# Sequence changes in an antibody Fv modelled against a Microbacteriaceae helix-turn-helix protein

The starting design is an antibody Fv that sits mainly against the helices of its target, a helix-turn-helix protein from Microbacteriaceae. All structures and binding outcomes described here come from computation, not experiment. Residues are numbered sequentially along each chain, not by an antibody scheme.

Target: MVLVRQEIGDVLRDFRLQKGRTLRQVAGDASVALGYLSEVERGQKEASSEILAAVADALGTPLSIIMSEVSGRLAVMEGIDRVTGDSVPDTVPADLVAGFDAGLVRR

Starting design: VH: QVQLQESGPGLVQPSQSLSITCTVSGFAKAGYHMHWVRQSPGKGLEWLGVILVGILTSYNAAFISRLSISKDNSKSQVFFKMNSLQTNDTAIYFCVRMAGRRSDQAYWGQGTLVTVSA VL: DVLMTQTPLSLPVSLGDQASISCRSSQTLLEDDDDDALEWYLQKPGQSPKLLIYKASNRASGVPDRFSGSGSGTDFTLKISRVEAADLGVYYCFQNLYQPFTFGGGTKLEIK

CDR-H2 lies across target Phe15, Glu69 and Arg73, while VH His33 hydrogen-bonds to target Asp14. In CDR-H3, VH Arg101 and Arg102 form salt bridges with target Glu41 and Asp10, respectively. The acidic CDR-L1 faces a basic patch, where VL Glu31, Asp32 and Asp35 engage target Arg13, Arg16 and Arg42. Each candidate is made from, and compared with, the best design so far, called the parent sequence.

## 1. VH G54H

The VH G54H candidate ranks higher than the starting design and becomes the parent sequence. In CDR-H2, VH Gly54 offers only a backbone hydrogen bond to target Glu69, whereas histidine rests against target Gly72 and hydrogen-bonds to Asp81. The pose shifts, costing neighbouring residues contacts with target Glu69 and Val88. A ring that both fills space and reaches a polar partner appears to outweigh those losses.

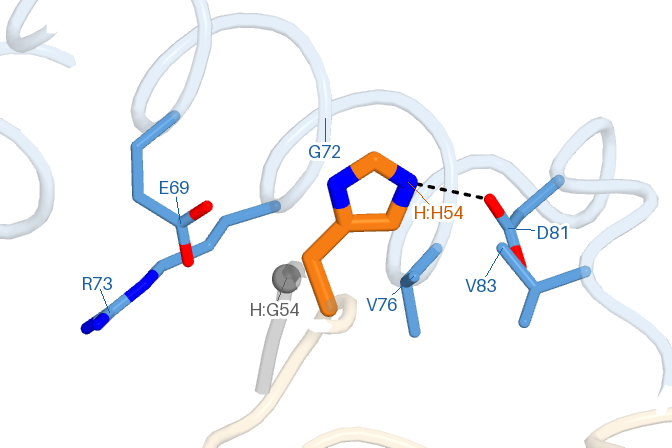
VH G54H beside target Glu69, Gly72 and Asp81, with the old residue in gray, the new one in orange and the target's residues in blue. Dashes in these pictures mark polar contacts in a single prediction; the discussion ignores those that don't recur across predictions.

## 2. VH V53M/R102W

With VH V53M/R102W, the Fv is expected to be a much weaker binder. In the parent sequence, VH Val53 lies against target Arg73 and Val76, and VH Arg102 pairs with target Asp10. The candidate cannot be placed reliably on the target. Tryptophan cannot keep the salt bridge and methionine may be too long, but their effects are not separated.

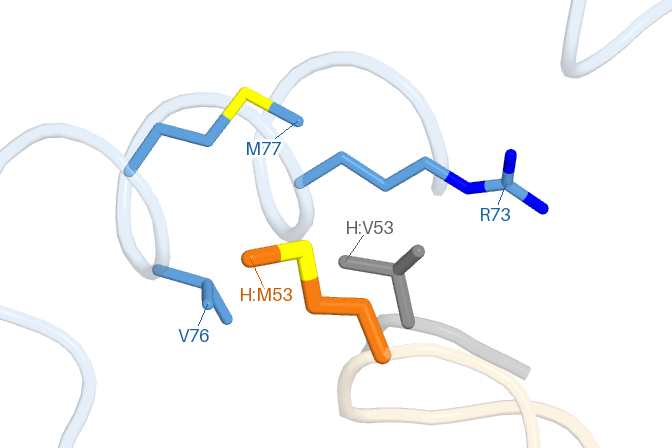
VH V53M, laid onto the earlier design's pose, with target Arg73, Val76 and Met77.

## 3. VH R101S

VH R101S ranks far lower than the parent sequence. In CDR-H3, VH Arg101 forms a salt bridge with target Glu41 and leans on Arg13 and Arg42. Serine would relieve the crowding of positive charge there, yet no dependable binding mode emerges. The arginine's reach and charge pairing seem to be worth more than the repulsion costs.

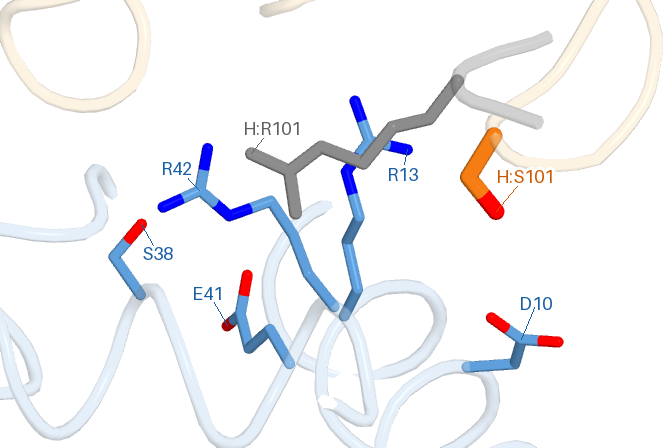
VH R101S with target Arg13, Glu41 and Arg42.

## 4. VH S58D

The VH S58D change is expected to give a weaker binder. Both serine and aspartate at this CDR-H2 position touch target Gln18, so the local contact does not explain the result. The pose shifts, however, parting VH Val53 from target Val76 and breaking the hydrogen bond between VL Asp32 and target Ser38. The cost may lie in these distant losses.

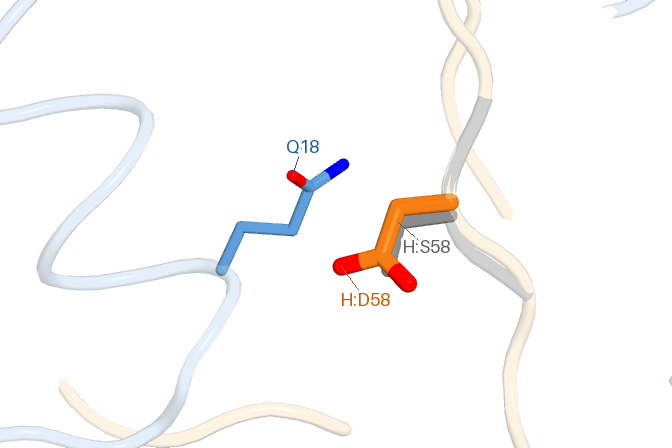
VH S58D beside target Gln18, with the old binder laid onto the new pose.

## 5. VH L56Y

The candidate carrying VH L56Y ranks far lower. In CDR-H2, VH Leu56 nestles against target Phe15 and Glu69, but with tyrosine the placement of the Fv becomes uncertain. A larger, rigid ring with a polar tip probably fits this spot less well than leucine does.

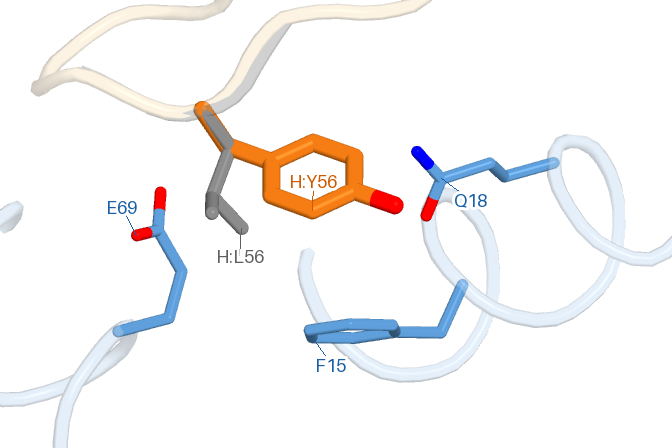
VH L56Y, laid onto the earlier design's pose, with target Phe15, Gln18 and Glu69.

## 6. VH L56K/VL E31D

A much weaker binder is expected from VH L56K/VL E31D, and no reliable complex is predicted. Lysine would put a charge where VH Leu56 meets target Phe15, albeit near Glu69. Aspartate keeps the charge of VL Glu31 but may be too short for its salt bridges to target Arg13 and Arg16. Either change, or both, could be responsible.

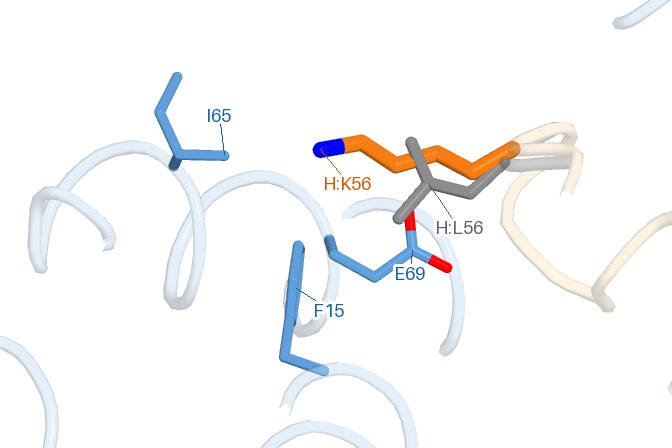
VH L56K, laid onto the earlier design's pose, with target Phe15, Ile65 and Glu69.

## 7. VL L30E

VL L30E ranks higher and is carried forward alongside VH G54H. Neither leucine nor glutamate at this CDR-L1 position touches the target consistently, so direct contacts do not account for the gain. One possibility is that another negative charge increases the loop's longer-range attraction to nearby target arginines, such as Arg24.

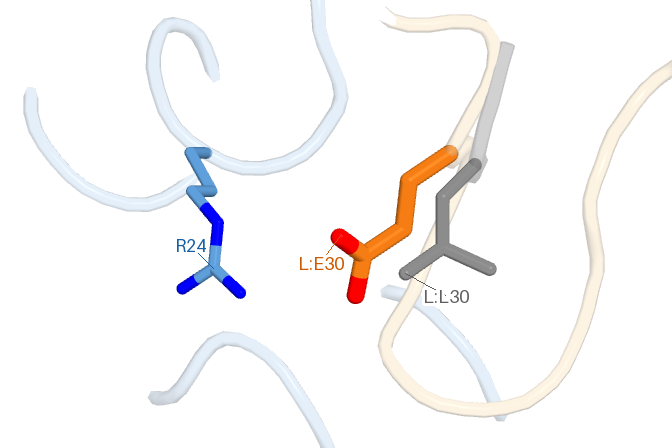
VL L30E with target Arg24.

## 8. VH L56A/VL D32I

The VH L56A/VL D32I candidate ranks far lower than the new parent sequence. VH Ala56 still touches target Phe15 but no longer reaches Glu69. VL Ile32 meets target Leu34 and makes a backbone hydrogen bond to Ser38, but gives up the aspartate's salt bridge to target Arg42. In the shifted pose, VL Asp33 replaces VL Asp35 as a partner of that arginine, and VH Asn73 loses its hydrogen bond to target Asp81. Reduced packing and lost charge pairing may both contribute.

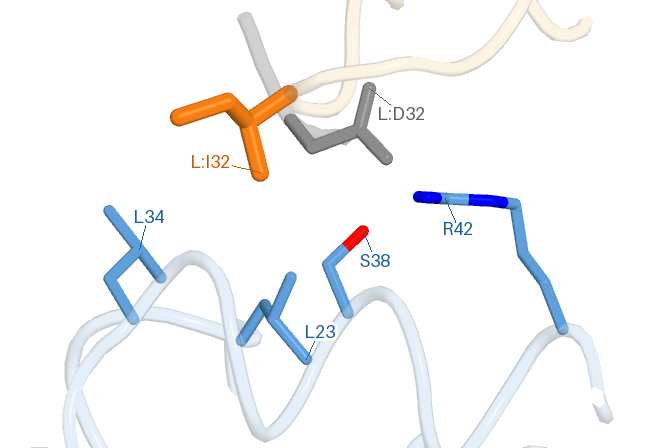
VL D32I with target Leu23, Leu34, Ser38 and Arg42.

## 9. VH H33D/H54G

VH H33D/H54G is expected to be a much weaker binder. In CDR-H1, the hydrogen bond from VH His33 to target Asp14 gives way to two negative charges side by side. Restoring VH Gly54 trades packing against target Gly72 for the original backbone bond to Glu69. The pose also moves, parting VH Leu52 from target Asp14. Repulsion plausibly compounds the reversal of an earlier gain, although H33D is not tested alone.

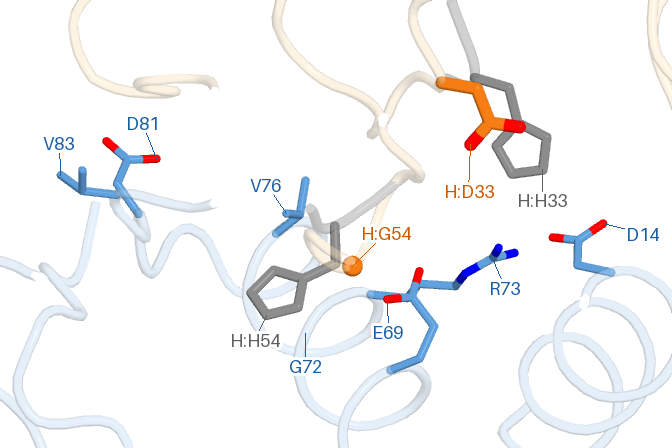
VH H33D/H54G with target Asp14, Glu69, Gly72 and Asp81.

## 10. VH R102K/VL L97I

With VH R102K/VL L97I the design ranks higher, and both changes enter the parent sequence. VH Lys102 keeps the salt bridge to target Asp10 and the hydrogen bond to the backbone of Arg42, while its packing moves from target Gln6 to Arg42. In CDR-L3, VL residue 97 only grazes target Leu17 in either form. Elsewhere, VH Arg101 gains a hydrogen bond to target Ser38, and VL Glu30 gains a salt bridge to target Arg24. These additions may explain the gain, which cannot be assigned to one change.

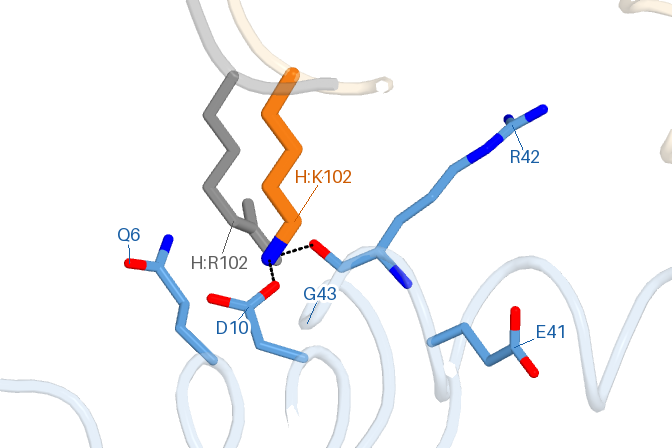
VH R102K with target Gln6, Asp10 and Arg42.

## 11. VH K29R/VL Y98M

The VH K29R/VL Y98M candidate ranks lower. In CDR-H1, VH Lys29 merely brushes target Met77, while arginine pairs with target Glu7 but also approaches the like charge of Arg73. In CDR-L3, VL Met98 rests on target Gly20 in place of the tyrosine's faint contact with Thr22. VL Gln99 gains contacts with target Leu17, but target Arg42 loses its bonds to VH Lys102 and VL Asp35. Those losses and the new repulsion may outweigh the gains.

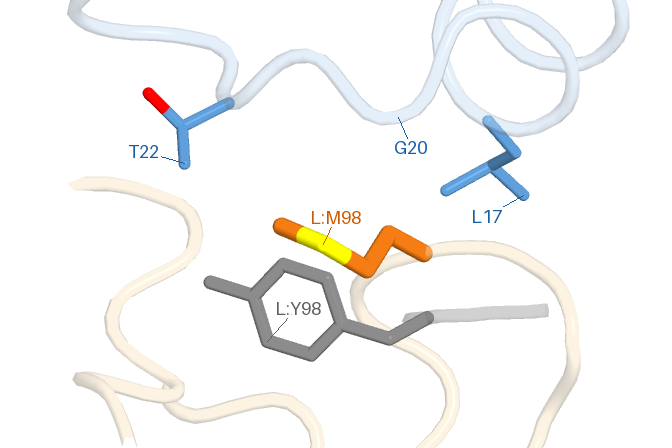
VL Y98M with target Leu17, Gly20 and Thr22.

## 12. VH R101Y

VH R101Y is expected to make the Fv a much weaker binder. The arginine's salt bridge to target Glu41, hydrogen bond to Ser38 and packing against Arg13 and Arg42 all disappear, and tyrosine finds no lasting partner. A backbone bond between VH Lys71 and target Gly85 is also lost. Together with the serine result, this suggests that neither a hydroxyl nor bulk replaces a long, positively charged side chain.

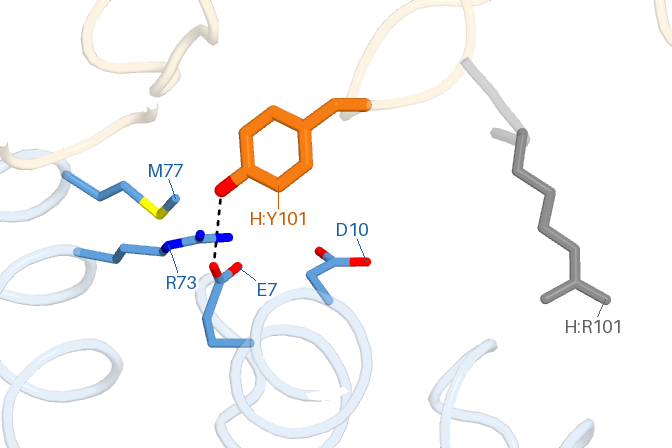
VH R101Y with target Glu7, Asp10, Arg73 and Met77, the old binder laid onto the new pose.

## 13. VH K102H

The VH K102H change ranks far lower. Histidine touches and hydrogen-bonds to target Asp10, but lacks the lysine's salt bridge and its contacts with target Arg42. The pose shifts, with VL Asp32 replacing VL Glu30 as the partner of target Arg24. Being shorter and mostly uncharged at neutral pH, histidine probably anchors CDR-H3 less well than lysine or arginine.

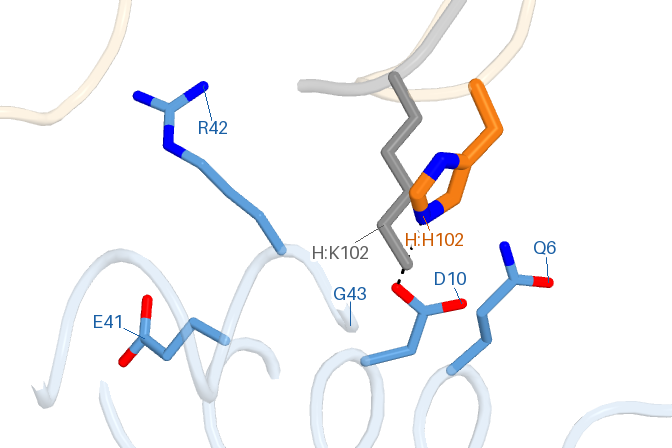
VH K102H with target Gln6, Asp10 and Arg42.

## 14. VH I55V

VH I55V ranks about level with the parent sequence, which is retained. Both side chains lie against target Val83, in a loop beside CDR-H2. The extra carbon of isoleucine appears to add little to this hydrophobic contact.

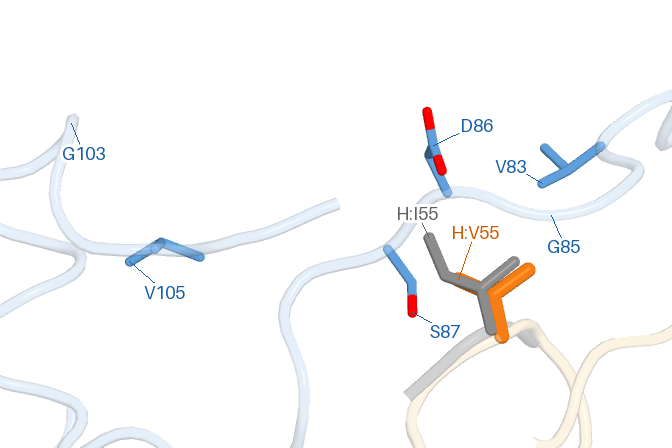
VH I55V with target Val83, Gly85, Asp86 and Ser87.

## 15. VH L52F/R101Y

A weaker binder is expected from VH L52F/R101Y. In CDR-H2, VH Phe52 contacts target Asp14 as leucine does. VH Tyr101 leaves the arginine's site around target Glu41 and hydrogen-bonds to target Arg73. The altered pose adds CDR-H2 contacts with target Glu69, but separates VH His33 from target Asp14 and VH Ile55 from target Val83. The drop is smaller than for R101Y alone, so phenylalanine may partly compensate in this parent sequence.

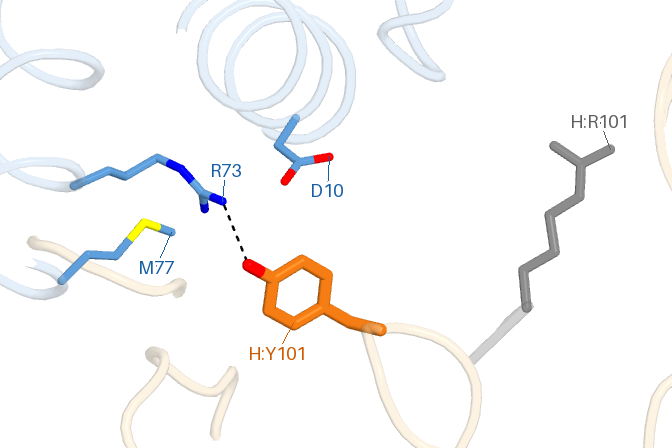
VH R101Y with target Asp10, Arg73 and Met77, the old binder laid onto the new pose.

## 16. VH K29R/VL D35H

The VH K29R/VL D35H candidate ranks higher and becomes the parent sequence. VH Arg29, like the lysine, makes only glancing contact, here with target Val76, Met77 and Gly79. In CDR-L1, VL His35 lies against target Arg42 in place of a salt bridge. The VH framework gains contacts, as Ser70, Lys71 and Asp72 meet target Pro89, Val83 and Gly85, respectively, though VH Lys71 loses its backbone bond. VH Arg101 moves away from target Arg13 toward Glu7 and Asp10. Broader contact and better charge matching could explain the gain, but neither change is tested alone.

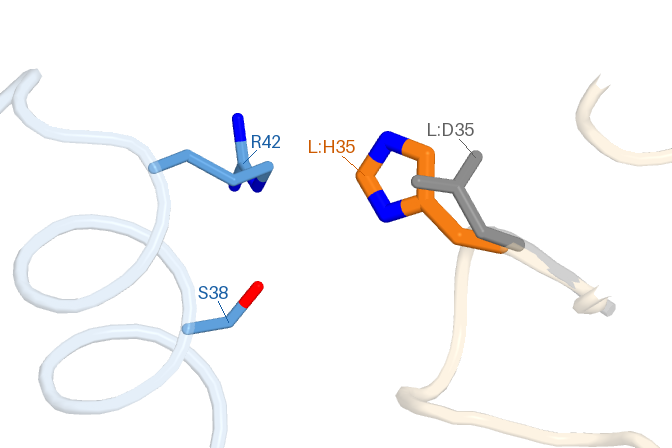
VL D35H with target Ser38 and Arg42.

## 17. VH L52F/R101Y

Applied to the updated parent sequence, VH L52F/R101Y ranks far lower. Here VH Arg101 hydrogen-bonds to target Gln6 and forms salt bridges with Glu7 and Asp10, whereas tyrosine only skims target Arg13. VH Phe52 adds target Leu17 to its contact with Asp14, but the pose shifts and VH Ile55 and Ser70 lose their packing against the target loop. Loss of the arginine is the likelier cause, given its other replacements.

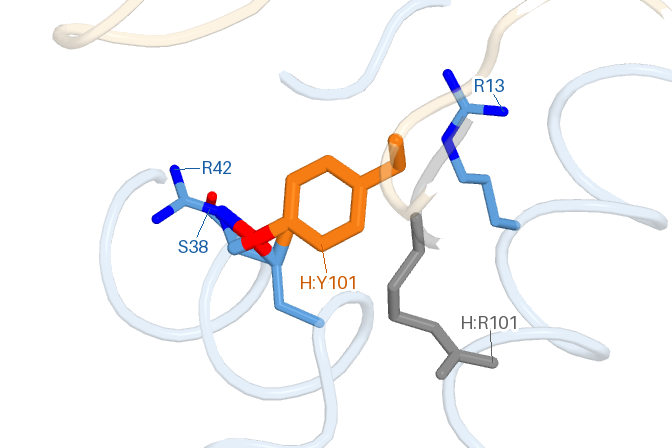
VH R101Y with target Arg13, Ser38 and Arg42, the old binder laid onto the new pose.

## Final design

Candidate 16 is the best overall. It carries VH K29R/G54H/R102K and VL L30E/D35H/L97I, ranks far higher than the starting design, and has a confidently predicted interface.

Final sequence: VH: QVQLQESGPGLVQPSQSLSITCTVSGFARAGYHMHWVRQSPGKGLEWLGVILVHILTSYNAAFISRLSISKDNSKSQVFFKMNSLQTNDTAIYFCVRMAGRKSDQAYWGQGTLVTVSA VL: DVLMTQTPLSLPVSLGDQASISCRSSQTLEEDDDHDALEWYLQKPGQSPKLLIYKASNRASGVPDRFSGSGSGTDFTLKISRVEAADLGVYYCFQNIYQPFTFGGGTKLEIK

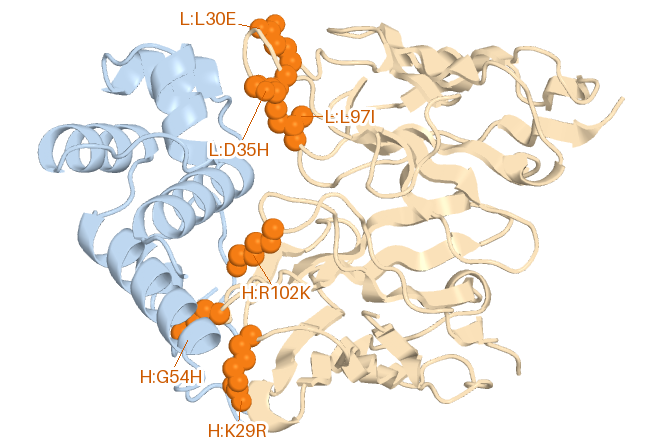
The whole final complex, with the target in pale blue, the binder in pale orange and the side chains that differ from the start as orange spheres.

## What the predictions favor

The predictions favor long, positively charged side chains in CDR-H3, facing target Glu7 and Asp10: arginine at VH 101, and lysine or arginine at VH 102. They favor a largely acidic CDR-L1, with VL Glu30 and Asp33 pairing with target Arg24, VL Glu31 with target Arg13 and Arg16, and VL Asp32 hydrogen-bonding to target Ser38. Not every salt bridge appears necessary, since VL His35 is accommodated against target Arg42.

CDR-H2 supplies much of the packing. The preferred residues are leucine at VH 56 against target Phe15, histidine at VH 54 against target Gly72, and isoleucine or valine at VH 55 against target Val83. VH His33 provides a hydrogen bond to target Asp14, while VH Thr57 and framework residues 70 to 73 line the target loop between Asp81 and Thr91.

The changes most clearly disfavored are uncharged replacements at VH 101 or 102, tyrosine at VH 56 and, less severely, aspartate at VH 58. Aspartate at VH 33, lysine or alanine at VH 56, and shortening VL Glu31 or removing the charge of VL Asp32 also look unfavorable, although that evidence comes only from paired changes.